A tyrosine on one strand of the target, a bacterial VOC domain-containing protein, lies at the center of this binding site. Both helices of a 68-residue minibinder rest against it.

Target sequence: MPAHEKINYVEYPTRNLPATKAFFQATFGWRFTDYGPDYAAFADEGLDGGFFSAEMSARSDNGSALIVFYSAQLEDTLAKVEAAGGEIVKPIFSFPGGRRFHFVEPGGNEFAVWSEPDGQ

Starting binder: SFDEEERRLRQAFRFVMARLFAWRRRKAAESDDDDEDEVEREFRRRLRNIEESFLAHLAPILRRRRQQ

That tyrosine is the target's Tyr35, and the site around it mixes aromatic and acidic side chains. Each round edits the parent, the best binder so far. All structures and outcomes here come from computation, and none is measured in an experiment.

## Round 1: Position 16

Val16 to Ile alters a helix 1 residue that sits against the target's Tyr35 and Tyr39. Predicted affinity decreases, and the parent stays. The variant has no reliable modelled pose; perhaps the rings leave no room for an extra carbon.

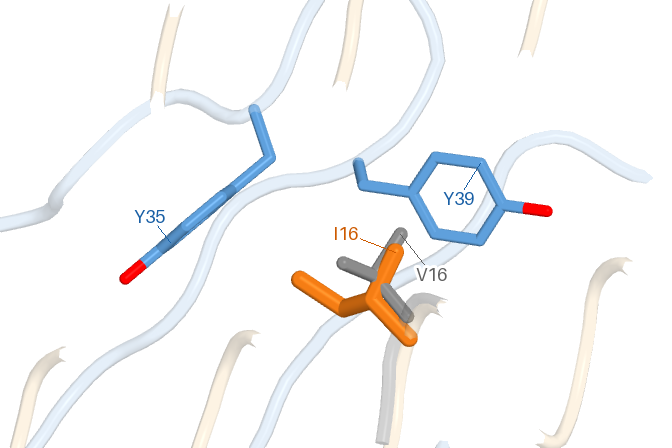
Val16 to Ile beside target Tyr35 and Tyr39, with the old side chain gray, the new one orange and target residues blue. Throughout, dashed lines are the polar contacts of just the one model drawn; the discussion ignores those that don't recur across predictions.

## Round 2: Position 12

Ala12 to Thr changes another contact with target Tyr35, one helical turn away. Predicted affinity holds level, so the edit is dropped. Threonine hydrogen-bonds to target Tyr9 and reaches Tyr39 and Ala41, but binder Gln11 loses target Tyr9 and Asp48. The gains and losses may cancel.

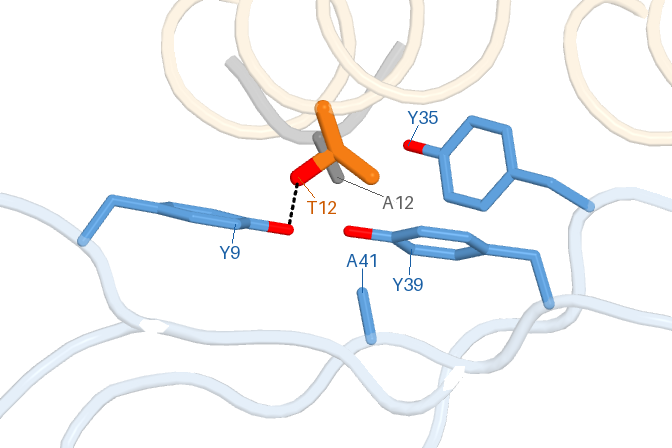
Ala12 to Thr among target Tyr9, Tyr35, Tyr39 and Ala41.

## Round 3: Positions 8, 19 and 50

The edits are Arg8 to Leu, Arg19 to Trp and Ile50 to His. Arg8 touches target Ala43, Arg19 meets target Phe52 and forms a salt bridge with Glu11, and Ile50 leans on target Tyr35.

The variant badly underperforms in silico and is discarded. It cannot be placed with confidence, and although tryptophan cannot keep the salt bridge, any of the edits could be responsible.

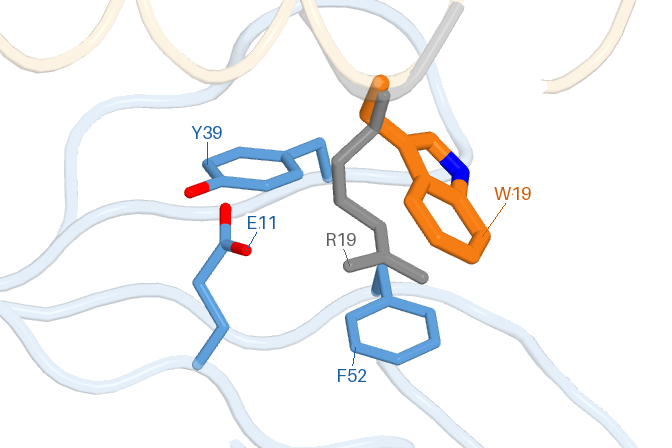
Arg19 to Trp, overlaid on the parent's pose, near target Glu11, Tyr39 and Phe52.

## Round 4: Positions 11, 15 and 16

Helix 1 receives Gln11 to Asn, Phe15 to Ile and Val16 to Tyr. Gln11 hydrogen-bonds to target Asn8 and Asp48 and shares target Tyr9 with Phe15, while Val16 meets target Tyr35 and Tyr39.

Predicted affinity is far lower, and the parent stands. No dependable pose emerges. Crowding at position 16 is plausible, though the other edits may also cost contacts.

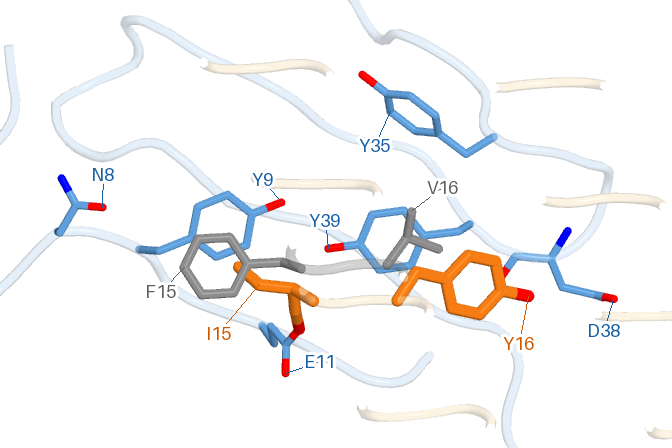
Val16 to Tyr and Phe15 to Ile near target Tyr9, Tyr35 and Tyr39.

## Round 5: Position 16

Val16 to Ala shortens the side chain facing target Tyr35 and Tyr39. Predicted affinity increases, making this the new parent.

Alanine still touches both rings. Binder Arg8 gains a salt bridge to target Asp48 and binder Phe15 reaches target Glu11, although binder Gln11 loses its bond to Asp48. A smaller side chain probably lets the helix settle more comfortably.

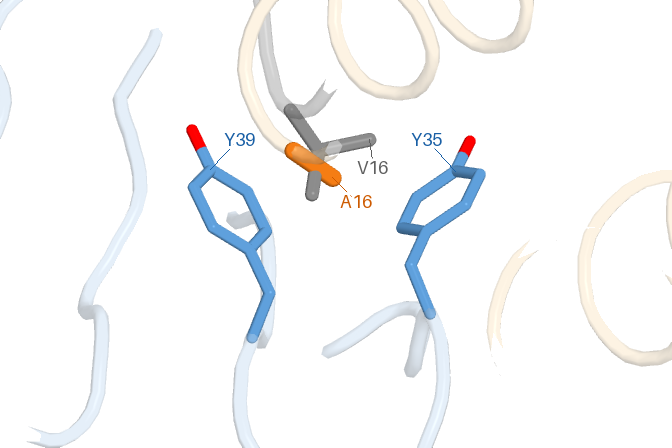
Val16 to Ala against target Tyr35 and Tyr39.

## Round 6: Positions 13, 18 and 53

This round combines Phe13 to Ala, Ala18 to Asp and Ser53 to Asp. Phe13 and helix 2's Ser53 touch target Tyr35, and the serine hydrogen-bonds to the backbone of target Gly36. Ala18 has no lasting contact.

The variant outperforms the parent in silico and replaces it. Ala13 and Asp53 keep the old contacts, Asp53 adds target Asp34, and binder His57 now meets Tyr35. A closer fit of helix 2 may help, but no edit is isolated.

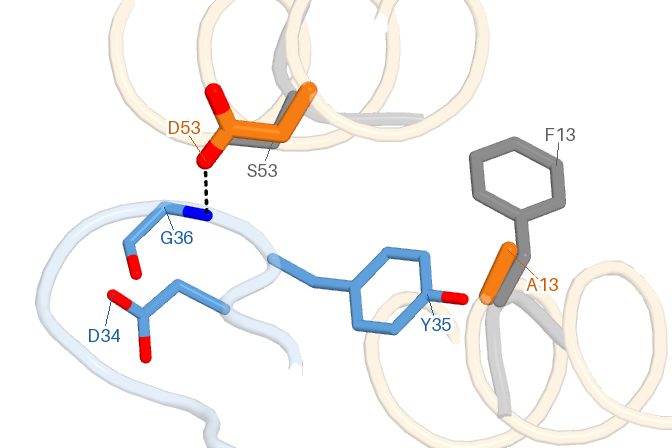
Ser53 to Asp and Phe13 to Ala around target Asp34, Tyr35 and Gly36.

## Round 7: Position 13

Ala13 to Phe restores the ring at a contact with target Tyr35. Predicted affinity barely moves, and alanine stays. Phenylalanine touches the same tyrosine, suggesting that the previous gain owes more to position 18 or 53.

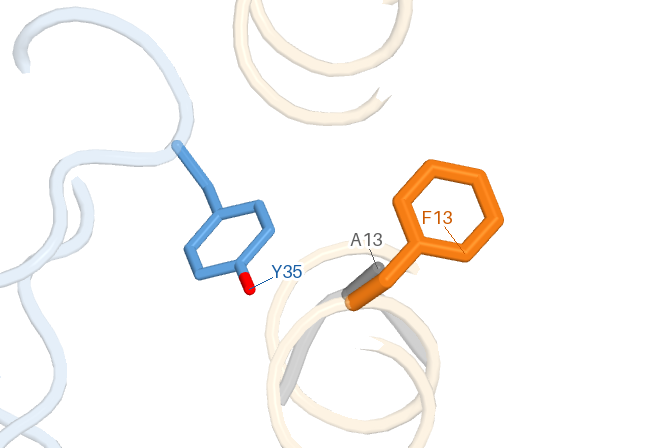
Ala13 to Phe next to target Tyr35.

## Round 8: Positions 49 and 53

Asn49 to Ser and Asp53 to Ser edit helix 2, where Asn49 rests on target Pro37 and Asp53 spans target Asp34 to Gly36. The variant is expected to be a weaker binder and is set aside.

Ser49 only grazes the target loop, Ser53 lacks the Asp34 contact, and binder His57 leaves target Tyr35. Thinner packing from either edit could explain the decline.

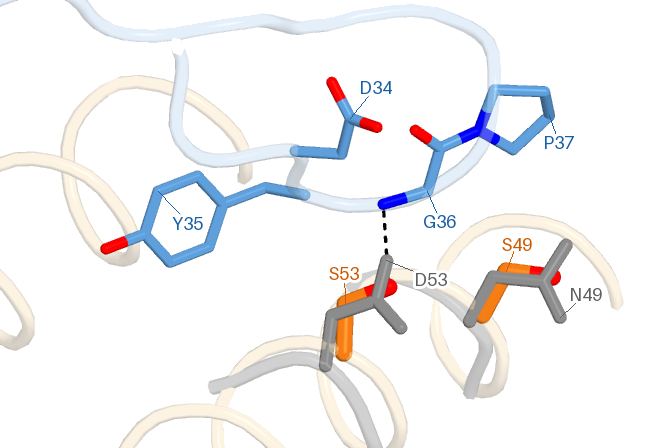
Asp53 to Ser and Asn49 to Ser along target Asp34 to Pro37.

## Round 9: Positions 8 and 16

Arg8 to Lys accompanies Ala16 to Met. In this parent, Arg8 pairs with target Asp44 and Asp48, and Ala16 abuts target Tyr35 and Tyr39. Predicted affinity decreases sharply, so neither edit is kept. The pose is uncertain, but since lysine preserves the charge, methionine's bulk is the likelier cause.

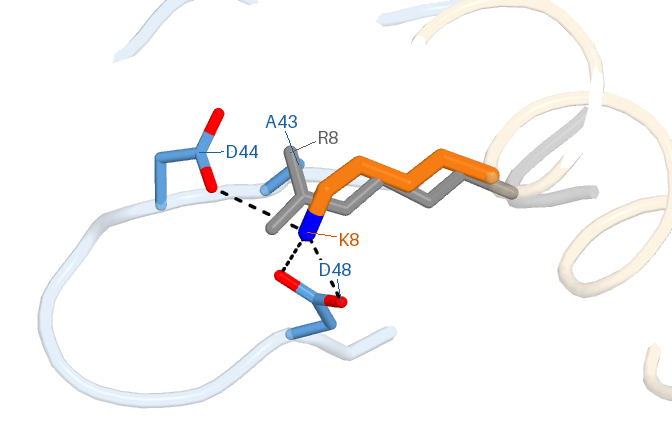
Arg8 to Lys near target Ala43, Asp44 and Asp48.

## Round 10: Position 16

Ala16 to Met now comes alone, facing the same target tyrosines. Predicted affinity is much lower, and alanine remains. Methionine by itself is enough to leave the pose unresolved, which supports the idea of a tight space here.

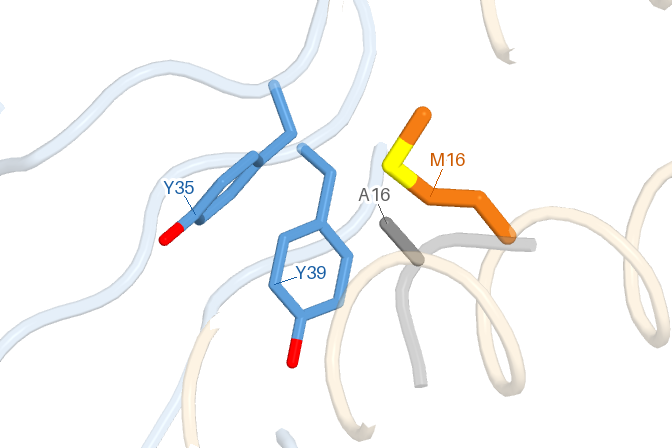
Ala16 to Met beside target Tyr35 and Tyr39.

## Round 11: Positions 49, 53 and 57

Helix 2 takes Asn49 to Glu, Asp53 to Ala and His57 to Tyr. The old residues line the target from Thr33 to Pro37, with His57 hydrogen-bonded to the backbone of target Asp34.

The variant roughly matches the parent in silico and is not adopted. Glu49 merely brushes the loop and Ala53 loses the bond to target Gly36, while Tyr57 keeps its bond and packs against Asp34. Asp53 therefore seems dispensable, at least in this combination.

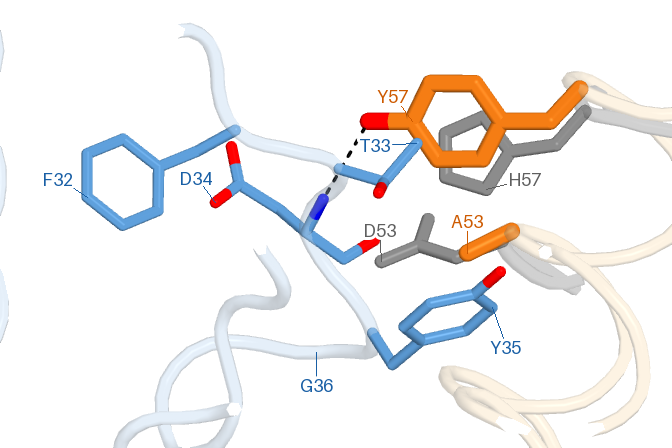
His57 to Tyr and Asp53 to Ala along target Phe32 to Gly36.

## Round 12: Positions 8, 13 and 46

The edits are Arg8 to Lys, Ala13 to Phe and Arg46 to Lys. Arg8 pairs with target Asp44 and Asp48, Ala13 touches target Tyr35, and Arg46 pairs with target Asp38.

Predicted affinity is about the same, leaving the parent in place. These contacts all survive, so positive charge seems to matter more than arginine's shape.

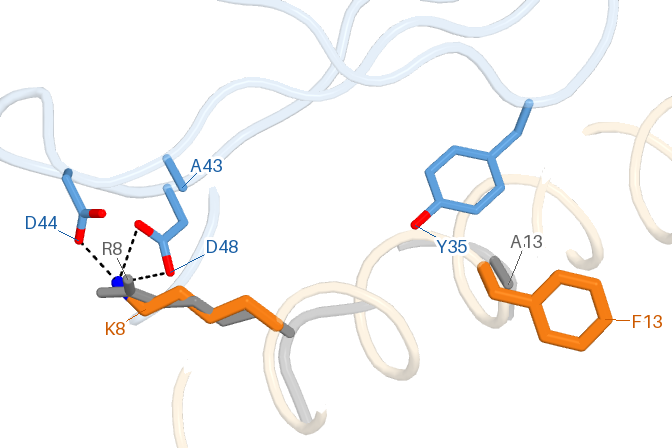
Arg8 to Lys and Ala13 to Phe with target Tyr35, Asp44 and Asp48.

## Round 13: Positions 9 and 46

Leu9 to Asn joins Arg46 to Lys. Leu9 makes a backbone hydrogen bond to target Tyr35, and Arg46 a salt bridge to target Asp38. Predicted affinity is higher, and both edits enter the parent.

Asn9 hydrogen-bonds to Tyr35 and Lys46 keeps the bridge. Binder Phe15 gains target Tyr39, while binder Ala16 and Phe54 lose Tyr35. An amide plausibly suits tyrosine's polar hydroxyl, though Asn9 is not tested alone.

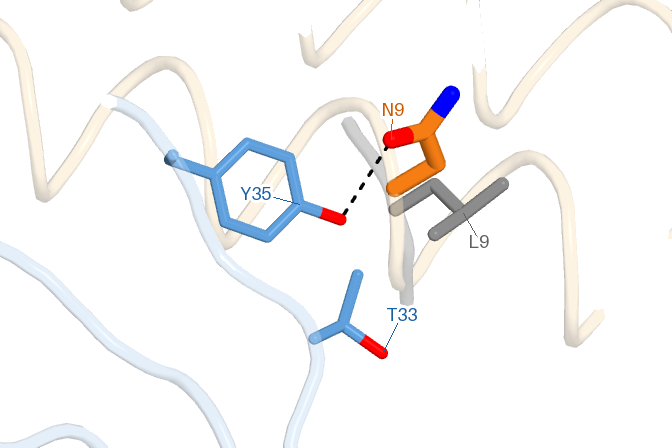
Leu9 to Asn near target Thr33 and Tyr35.

## Round 14: Positions 8, 10 and 49

Arg8 to Lys, Arg10 to Glu and Asn49 to Ala come together. Arg8 now contacts target Ala43 and Asp48, Arg10 has no stable partner, and Asn49 touches target Pro37.

Predicted affinity changes little, so the parent stays. Lys8 bridges to target Asp44 and Asp48, and Ala49 hardly reaches the loop, hinting that the Pro37 contact is minor.

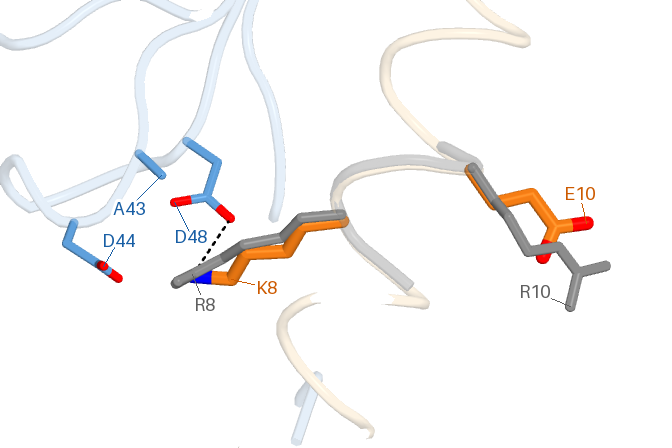
Arg8 to Lys and Arg10 to Glu, with target Ala43, Asp44 and Asp48.

## Round 15: Position 8

Arg8 to Lys alone changes the contact with target Ala43 and Asp48. The variant is expected to bind about as well as the parent, which is retained. Lysine pairs with target Asp44 and Asp48, so either cation appears to serve.

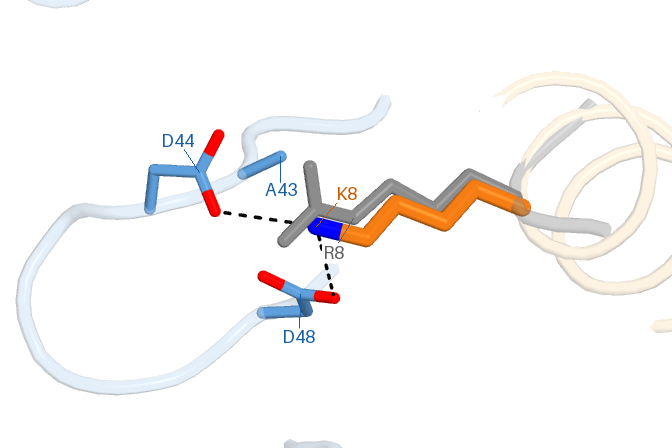
Arg8 to Lys facing target Ala43, Asp44 and Asp48.

## Round 16: Positions 8, 36 and 57

Arg8 to Lys comes with Glu36 to Asp and His57 to Tyr. Arg8 meets target Ala43 and Asp48, Glu36 has no regular contact, and His57 lies along target Thr33 to Tyr35.

This combination underperforms in silico and is dropped. Lys8 pairs with both nearby target aspartates and Tyr57 keeps the backbone bond, so the contacts do not explain the loss.

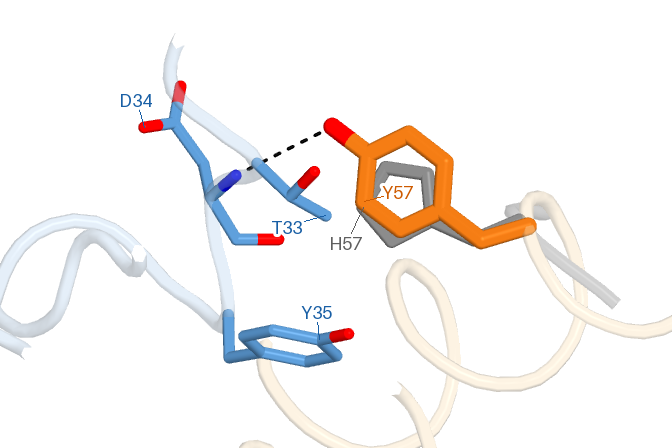
His57 to Tyr beside target Thr33, Asp34 and Tyr35.

## Round 17: Position 28

Ala28 to Lys changes a helix 1 residue with no persistent target contact. Predicted affinity is essentially unchanged, and the edit is left out. Lysine finds no partner either, probably because it lies too far away.

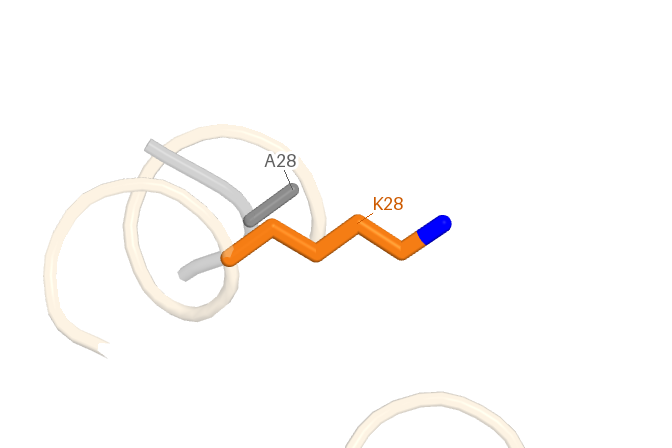
Ala28 to Lys, with no target residue near enough to show.

## What the target wants

The best design is the parent from round 13, with far higher predicted affinity than the start. It carries Leu9 to Asn, Phe13 to Ala, Val16 to Ala, Ala18 to Asp, Arg46 to Lys and Ser53 to Asp.

Final binder: SFDEEERRNRQAARFAMDRLFAWRRRKAAESDDDDEDEVEREFRRKLRNIEEDFLAHLAPILRRRRQQ

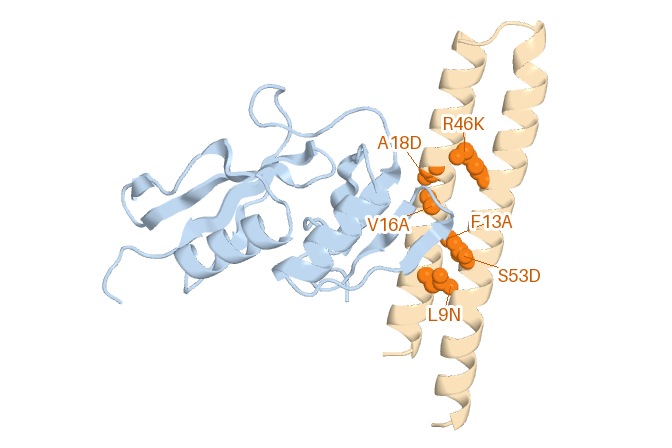
The final complex, with the target pale blue, the binder pale orange and side chains that differ from the start as orange spheres.

The predictions favor a binder that surrounds target Tyr35, with a hydrogen bond from Asn9 and packing from Ala12, Ala13, Ile50, Asp53 and His57. The last two also bond to the target's backbone, though support for Asn9 and Asp53 comes only from combined edits. Binder Phe15 supplies a ring against target Tyr9 and Tyr39.

Positive side chains at binder positions 8, 19 and 46 meet target Asp48, Glu11 and Asp38, respectively. Lysine or arginine suits 8 and 46, and position 13 accepts alanine or phenylalanine.

The clearest predicted preference is for alanine at binder position 16, where every variant with a larger residue fares worse. Avoid bulk there, be cautious about removing salt bridges, and do not assume that added contacts raise predicted affinity.